# An antibody Fv against the SH2 domain of Src-like-adapter

The starting design is an antibody Fv with no reliably predicted position on its target, the SH2 domain of human Src-like-adapter. Every structure and binding effect described here is computed, not measured.

Target sequence: WLFEGLGRDKAEELLQLPDTKVGSFMIRESETKKGFYSLSVRHRQVKHYRIFRLPNNWYYISPRLTFQCLEDLVNHYSEVADGLCCVLTTPC

Starting design: VH: QITLKESGPTLVKPTQTLTLTCTVSGFSLTDYGVHWIRQPPGKALEWLGVIGGKGETYYNAAFMSRLTITKDNSKNQVVLTMNNMDPVDTATYYCARTRWFEQALAYWGQGTLVTVSS VL: DIQMTQSPSSLSASVGDRVTITCKASQDIDYNLAWYQQKPGKAPKLLIYDASTLHTGVPDRFSGSGYGTDFTFTISSLQPEDIATYFCQQDDFLPFTFGQGTKLEIK

Co-folded model of the target and the binder:
């Protein structure tokens, strides 16, 4: 589910292909900033969420819940939407 | 209605400890972090630190040795403690909260001016 | 720390003028930039977040653009109530850092 150097527009193109379904997602690493990420999720349309990186290298999307790594973040939002537009279902 | 309000002493002597309280309303401290920012007279804003929903803290390294942020979720209060105050710490101190998913500081307290002088 | 440099530091303009303020980050911050208005004796007011998104209730004469390191804030037609100091802030990484501000005066 991790994509390097993929921009927002390309993410939208891939997540809207005919074989994608609700909850299809990817984590995108910034093209220019290594170690910085975004989540892109297909619902009715593609939604993009910034993954904030803390000084101790933990991550969060919502300030109430932080994760030690991206895998833990994905596992959480695959179990419950927790304020996202939908649960994460299928890696793109 | 989301509000934040700073309270505490407005005059502190050099070497003393500053304690400021931010009282919040309209949101839960378990759902949002509260940031502390100061502005010396006529100068740029300086970010001091944040306490998150789970109580985790992150401090600006420039102040980290003398800065503590704590909170009481049930009282809707966030407390800034800054040791060893100096005249250069004279500033207006603000508490602020972000939007839900964005890091932009959308909600600010009115600020409190703290003067450090002998 | 990410340093934010604004230009100009002060600006005088007439009502109806187009005003432009720039902000440069010392490193790539993507679109993670906010613009604030601060009137004397008051707390900052958020105008724009994510470089170009207008905060709720902000008049559409205010706009922002940019990506990476170079950002622009524009007032399309200056109004008398726009007398204030304007500053940018990066929210890409802690510590959050602010531009030194641009003091806007109306002639």
């Amino acid at each position: 589910w991790l994509f390097e150097g993929l921009g927002r527009d390309k993410a939208e193109e891939l997540l809207q292909l005919p074989d994608t379904k609700v909850g299809s997602f990817m984590i995108r690493e910034s093209e220019t900033k290594k170690g910085f990420y975004s989540l892109s999720v297909r619902h009715r349309q593609v939604k993009h969420y910034r993954i904030f990186r803390l000084p101790n290298n933990w991550y969060y999307i919502s300030p109430r819940l932080t994760f030690q790594c991206l895998e833990d973040l994905v596992n959480h939002y695959s179990e419950v939407a927790d304020g996202l537009c939908c649960v994460l279902t299928t890696p793109c | 209605q989301i509000t934040l309000k700073e309270s505490g002493p407005t005059l502190v002597k050099p070497t003393q400890t500053l304690t400021l309280t931010c009282t919040v309303s309209g949101f839960s401290l378990t759902d949002y972090g509260v940031h502390w920012i100061r502005q010396p007279p006529g100068k740029a804003l300086e970010w001091l630190g944040v306490i998150g929903g789970k109580g985790e803290t992150y401090y600006n390294a420039a102040f980290m040795s003398r800065l503590t942020i704590t909170k009481d979720n049930s009282k809707n209060q966030v407390v800034l403690t800054m040791n060893n105050m100096d005249p250069v710490d004279t500033a207006t101190y603000y508490c602020a909260r972000t939007r839900w998913f964005e890091q932009a500081l959308a909600y600010w307290g009115q600020g409190t001016l703290v003067t450090v002088s002998s | 720390d990410i340093q934010m440099t604004q230009s100009p530091s002060s600006l005088s303009a007439s009502v109806g003028d187009r005003v432009t303020i720039t902000c440069k980050a010392s490193q790539d911050i993507d679109y993670n930039l906010a613009w604030y208005q601060q009137k004397p004796g008051k707390a900052p007011k958020l105008l724009i977040y994510d470089a170009s998104t207008l905060h709720t209730g902000v008049p559409d004469r205010f706009s922002g653009s940019g990506y990476g390191t170079d950002f622009t804030f524009t007032i399309s037609s200056l109004q008398p109530e726009d007398i204030a100091t304007y500053f940018c802030q990066q929210d890409d990484f802690l510590p959050f850092t602010f531009g030194q501000g641009t003091k806007l005066e109306i002639k």

HC and LC mark the binder's heavy and light chains, each numbered sequentially rather than by an antibody scheme. Every mutant is compared with the parent sequence, meaning the best design up to that point.

## The CDR loops of both chains

What happens when LC Asp28 goes to Thr and LC Asp92 to Gln? These acids sit in CDR-L1 and CDR-L3, with no known partners while the parent's position is uncertain. Predicted affinity is lower, and the fit stays unresolved. Lost negative charge may matter, but neither replacement can be singled out.

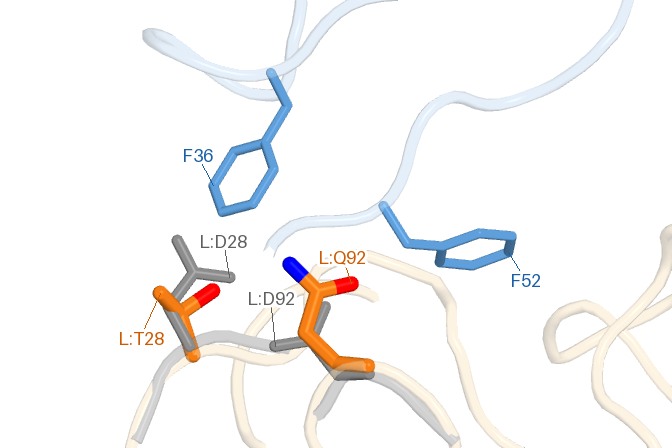
LC Asp28 to Thr and LC Asp92 to Gln, with old side chains gray, new ones orange, and target Phe36 and Phe52 blue. Dashes in these pictures mark polar contacts in a single prediction; only those that persist from model to model count as bonds in the text.

How does LC Leu94 to Val fare? This CDR-L3 side chain stays hydrophobic but becomes shorter. The mutant ranks lower, with no dependable contacts to explain why.

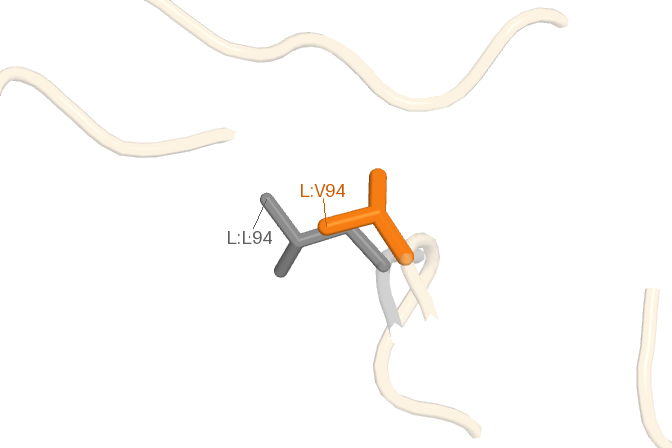
LC Leu94 to Val, with no target residue near enough to draw.

What does HC Trp100 to Ile do? A broad aromatic ring in CDR-H3 gives way to a compact, branched side chain. The modelled interaction gets weaker, and the complex is too uncertain to supply a reason.

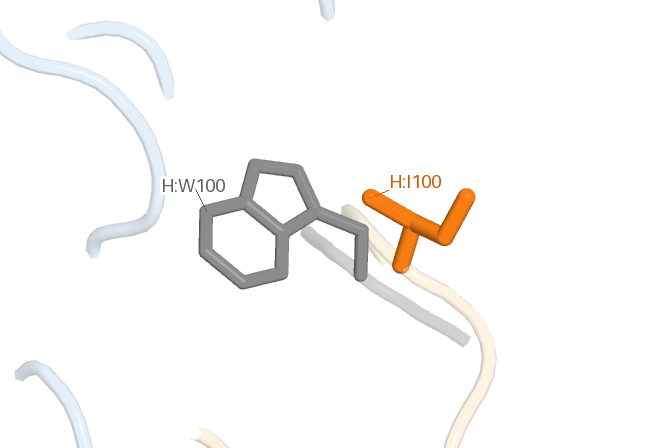
HC Trp100 to Ile, with no target residue within drawing distance.

What follows from LC Asp30 to Glu? The CDR-L1 charge is kept and moved one methylene outward. This mutant is predicted to bind worse. Its placement is unclear, though the result suggests that side-chain geometry matters here.

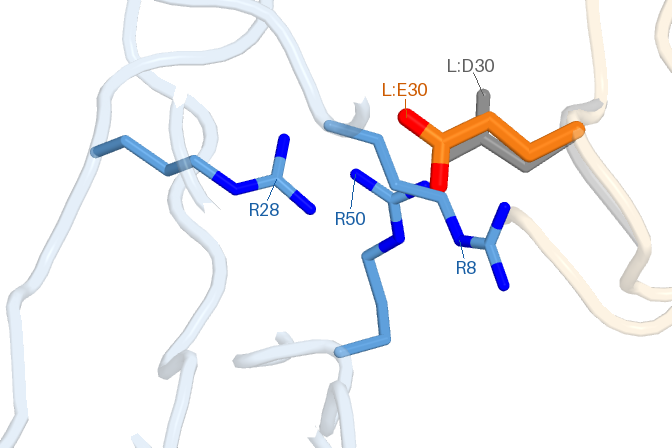
LC Asp30 to Glu, with target Arg8, Arg28 and Arg50.

What about HC Gln103 to Leu together with LC Asp28 to Trp? Polar residues in CDR-H3 and CDR-L1 both become hydrophobic. The pair is predicted to be harmful. No trustworthy fit emerges, and the two effects cannot be separated.

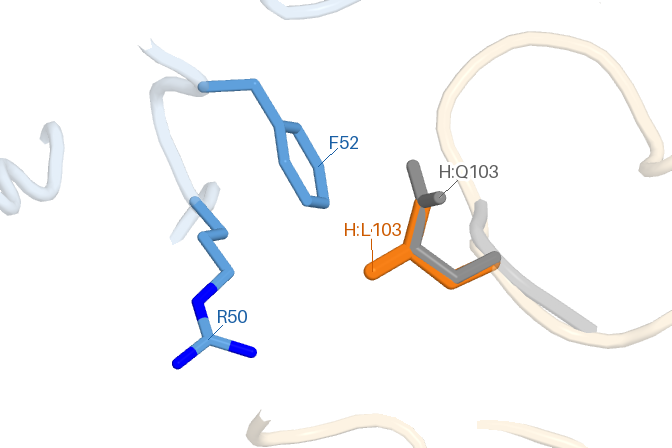
HC Gln103 to Leu, with target Arg50 and Phe52.

How does LC Asp91 to Gln compare? A CDR-L3 acid becomes a longer, neutral amide. Predicted affinity drops. The charge may be useful, although this uncertain complex cannot show how.

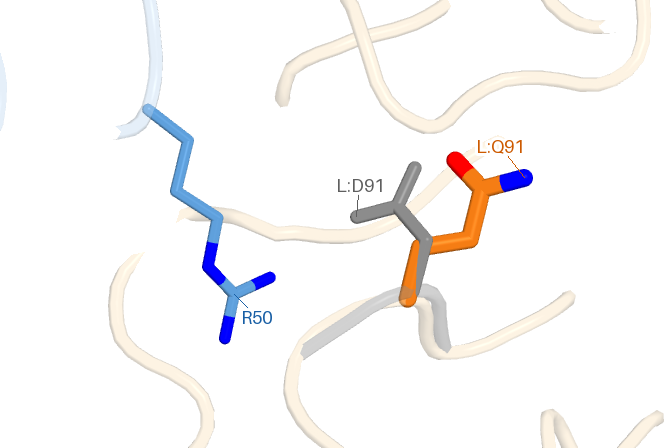
LC Asp91 to Gln, with target Arg50.

What comes of pairing HC Tyr58 to Phe with LC Asp91 to Tyr? CDR-H2 loses a hydroxyl, while CDR-L3 trades an acid for a bulky ring. The mutant ranks lower and still lacks a settled position, so this result alone assigns no blame.

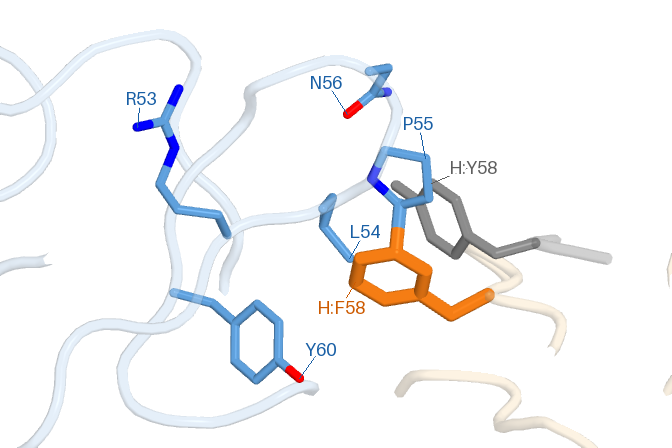
HC Tyr58 to Phe, with target Arg53, Leu54, Pro55, Asn56 and Tyr60.

What is the effect of HC Phe101 to Tyr? The replacement adds a hydroxyl to a CDR-H3 ring. Modelled binding weakens. Burying a polar group could be costly, but no reliable contacts confirm that.

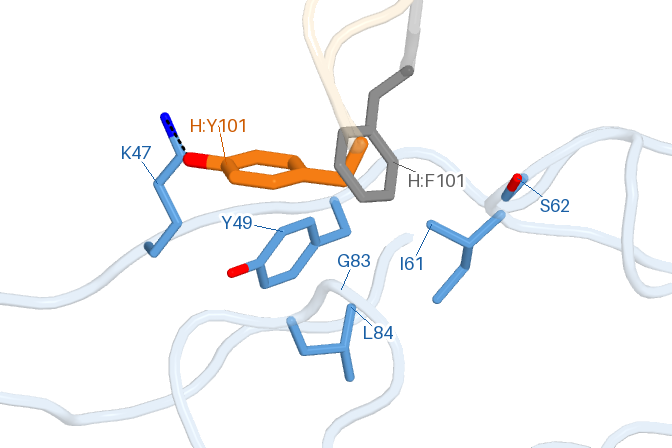
HC Phe101 to Tyr, with target residues including Tyr49, Ile61 and Leu84.

Where does HC Gln103 to Met rank? Methionine has a similar reach but lacks the amide's hydrogen-bonding ability. It falls below the parent sequence, which is still the starting design. The fit remains uncertain, though both mutants that remove this amide rank lower, hinting at a polar role.

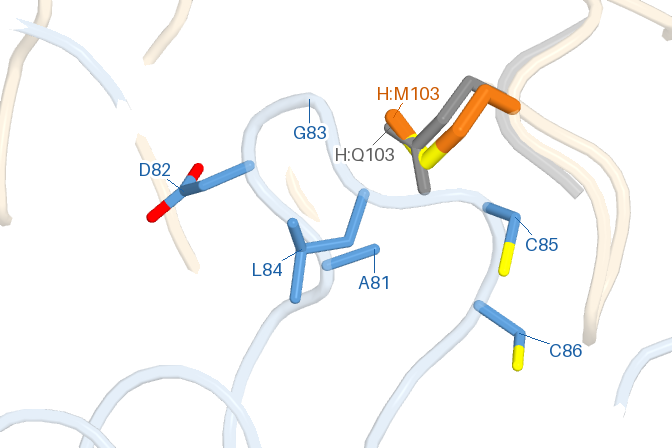
HC Gln103 to Met, with target Ala81 through Cys86.

What does HC Tyr58 to Phe do by itself? Only the hydroxyl is removed, from a ring whose partners are unknown. Predicted affinity is higher, and this mutant becomes the parent sequence. The Fv now has a well-defined position, with HC Phe58 against target Leu54, Pro55 and Asn56. That partly nonpolar patch probably suits a plain ring. The result also points to LC Asp91 to Tyr as the harmful half of the earlier pair.

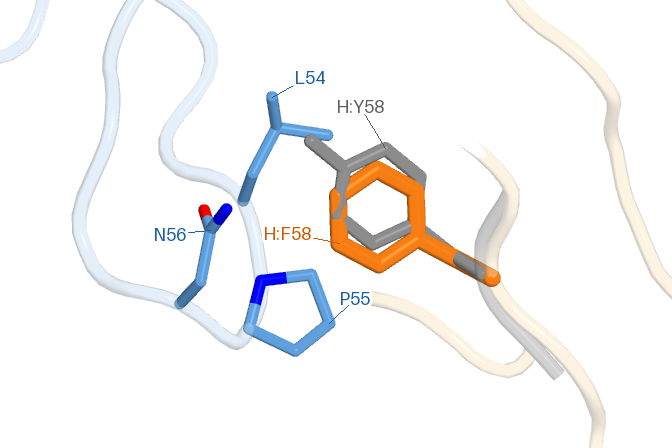
HC Tyr58 to Phe, with target Leu54, Pro55 and Asn56.

## Around target Pro63 and Arg50

How does the interface respond to HC Phe101 to Trp? The phenylalanine rests on target Tyr49, Ile61, Gly83 and Leu84. The mutant is predicted to bind worse. Tryptophan keeps those partners and reaches target Ser62 and Pro63, while HC Lys54 gains a hydrogen bond to the backbone of target Thr66. These contacts do not explain the decline, but since tyrosine also ranks lower, the site may prefer a smaller, wholly nonpolar ring.

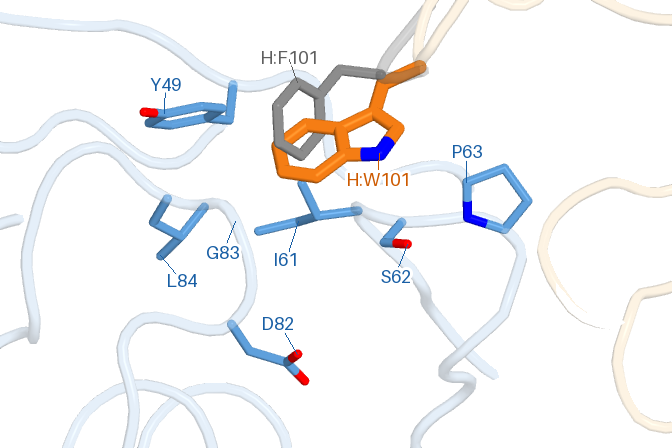
HC Phe101 to Trp, with target residues including Tyr49, Ile61, Pro63 and Leu84.

What if HC Gly33 goes to Asn and HC Glu102 to Tyr? The CDR-H1 glycine only grazes target Pro63, and the CDR-H3 glutamate has no consistent partner. Predicted affinity is far lower, and the Fv loses its defined position. Crowding near target Pro63 or an altered loop shape could be responsible, but neither replacement is tested alone.

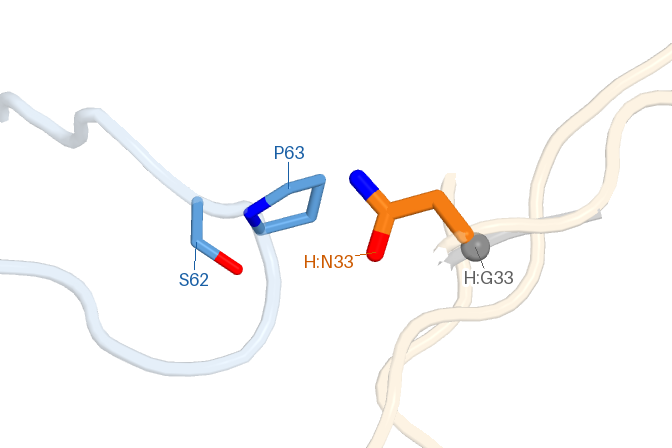
HC Gly33 to Asn, with target Ser62 and Pro63.

What happens with LC Asp92 to Ser? The aspartate forms a salt bridge with target Lys33, and its backbone hydrogen-bonds to target Arg50. The modelled interaction gets much weaker, and the binder can no longer be placed reliably. Serine cannot keep the salt bridge, a likely cause that also fits the earlier mutant carrying glutamine here.

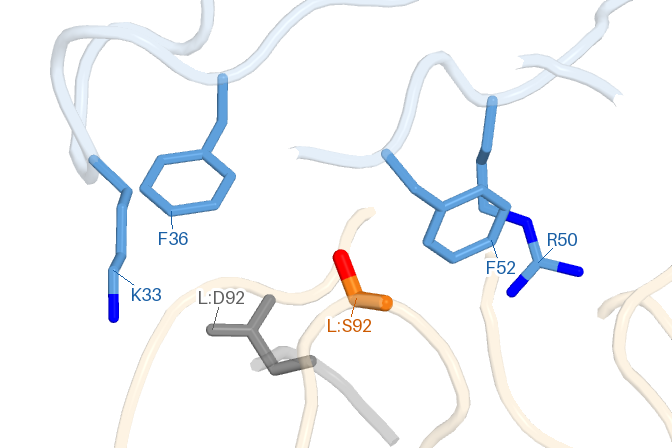
LC Asp92 to Ser, with target Lys33, Phe36, Arg50 and Phe52.

How do HC Tyr32 to Phe and HC Trp100 to Glu fare together? The tyrosine brushes target Pro63, and the tryptophan makes only glancing contact with target Ser62, Pro63 and Gly83. The mutant ranks higher, and both replacements enter the parent sequence. HC Phe32 sits against target Pro63, while HC Glu100 lies against target Ser62, hydrogen-bonds to it and forms a salt bridge with target Arg64. Closer engagement of this loop probably helps, though the credit cannot be divided.

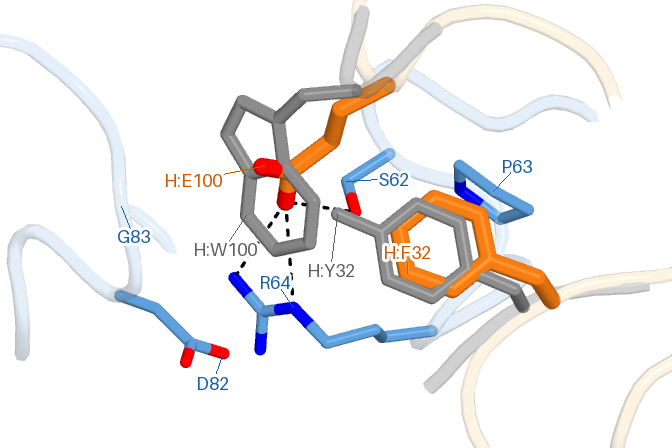
HC Trp100 to Glu and HC Tyr32 to Phe, with target residues including Ser62, Pro63 and Arg64.

What does HC Glu100 to Tyr then do? It removes the carboxylate that engages target Ser62 and Arg64. Predicted affinity is slightly higher, and the tyrosine is carried forward. Its ring lies on target Ser62 and Pro63, so packing can apparently stand in for the salt bridge. Given the earlier isoleucine result, shape may matter more here than hydrophobicity alone.

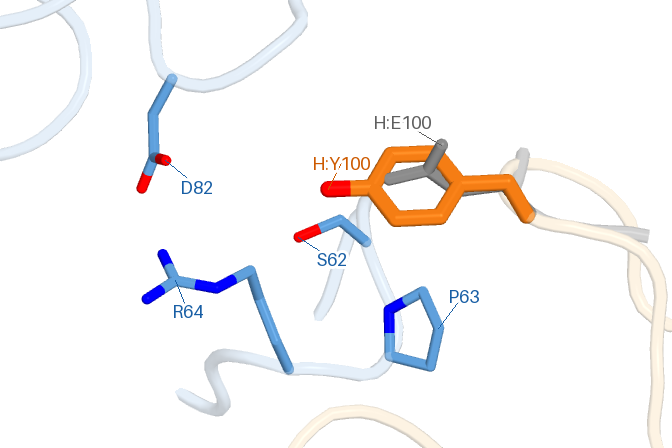
HC Glu100 to Tyr, with target Ser62, Pro63, Arg64 and Asp82.

What results from HC Phe32 to Tyr plus LC Asn32 to Asp? The phenylalanine contacts target Pro63, while the CDR-L1 asparagine leans on target Arg50 and hydrogen-bonds to it. This pair is predicted to be very harmful, and the fit becomes uncertain. An earlier parent holds a defined position with HC Tyr32, so suspicion falls on the aspartate, without proof. Despite the nearby arginine, another acid may be unwelcome among the LC's existing aspartates.

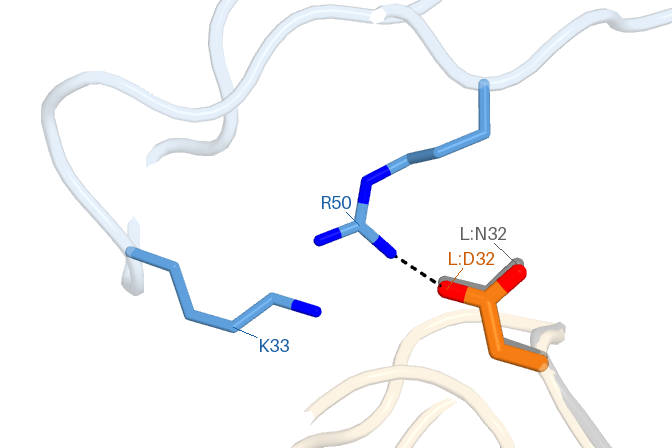
LC Asn32 to Asp, with target Lys33 and Arg50.

## CDR-H2 and target Leu54

What is the effect of HC Gly52 to Leu? The glycine makes no lasting contact with the target. The mutant is predicted to bind better and becomes the parent sequence. Leucine nestles against target Leu54 and Tyr60, probably filling unused hydrophobic space. HC Gly53 gains a backbone-to-backbone hydrogen bond with target Pro63, and HC Glu56 a hydrogen bond to target Thr66. In exchange, HC Asp31 loses its backbone hydrogen bond with target Arg64, and HC Phe32 and Tyr100 no longer press on target Pro63.

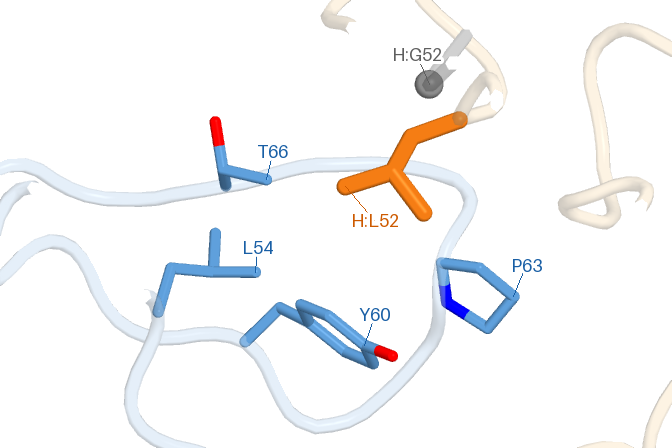
HC Gly52 to Leu, with target Leu54, Tyr60, Pro63 and Thr66.

How does HC Phe58 to Leu compare? The ring covers target Leu54, Pro55 and Asn56. The mutant ranks far lower. Leucine meets target Leu54, Pro55 and Tyr60, but the binder shifts. Despite some new contacts elsewhere, HC Leu52 leaves target Leu54, HC Phe101 leaves target Ile61, and HC Gln103 loses its hydrogen bond to target Tyr60. The flat phenyl ring seems to keep the wider interface aligned.

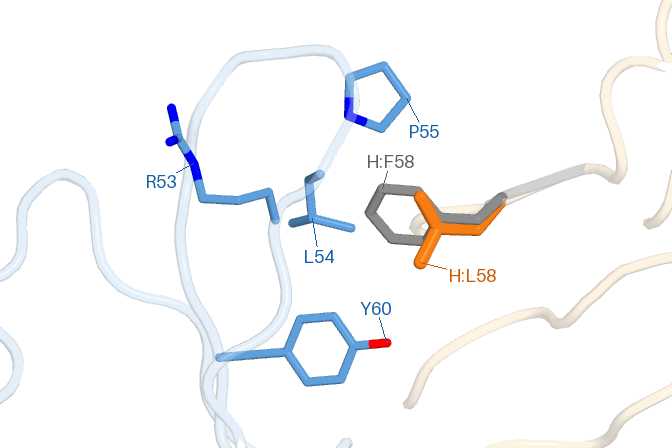
HC Phe58 to Leu, with target Arg53, Leu54, Pro55 and Tyr60.

What about HC Leu52 to Val? The leucine reaches target Leu54 and Tyr60. With valine, the modelled interaction gets weaker. The new side chain merely skims target Pro63 and Thr66, and is probably too short for the patch leucine occupies. LC Phe93 also slips off target Pro55, although LC Asp30 gains a salt bridge with target Lys33 and LC Tyr31 settles against target Arg8.

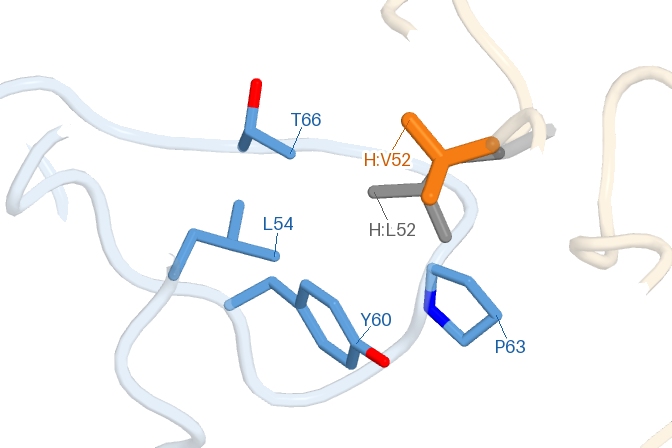
HC Leu52 to Val, with target Leu54, Tyr60, Pro63 and Thr66.

## The whole interface

The best design combines HC Tyr32 to Phe, Gly52 to Leu, Tyr58 to Phe and Trp100 to Tyr with an unchanged LC. It ranks far above the start, and its interface is predicted with confidence.

Final design: VH: QITLKESGPTLVKPTQTLTLTCTVSGFSLTDFGVHWIRQPPGKALEWLGVILGKGETFYNAAFMSRLTITKDNSKNQVVLTMNNMDPVDTATYYCARTRYFEQALAYWGQGTLVTVSS VL: DIQMTQSPSSLSASVGDRVTITCKASQDIDYNLAWYQQKPGKAPKLLIYDASTLHTGVPDRFSGSGYGTDFTFTISSLQPEDIATYFCQQDDFLPFTFGQGTKLEIK

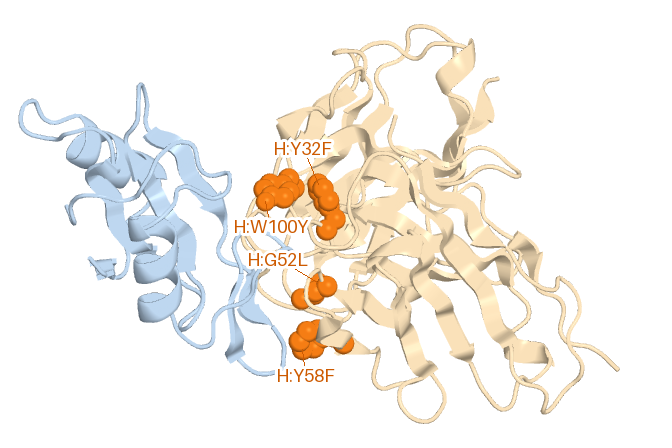
The final complex, with the target pale blue, the binder pale orange and side chains that differ from the start as orange spheres.

What does this target want from a binder? On the HC side, the predictions favor closely fitted nonpolar side chains: HC Phe58 on target Leu54 and Pro55, HC Leu52 reaching target Leu54 and Tyr60, and HC Phe101 on target Tyr49, Ile61 and Leu84. HC Gln103 supplies an amide for target Tyr60. HC position 100, beside target Ser62, accepts glutamate or, slightly better, tyrosine.

On the LC side, they favor precisely placed polar groups, with LC Asp91 and Asn32 engaging target Arg50 and LC Asp92 pairing with target Lys33. LC Phe93, Leu94 and Phe96 add hydrophobic cover around target Phe36, Phe52 and Pro55.

The predictions argue against neutralizing those CDR-L3 acids, adding a hydroxyl at HC position 58 or 101, enlarging HC Phe101, or shrinking HC Leu52, HC Phe58 or LC Leu94.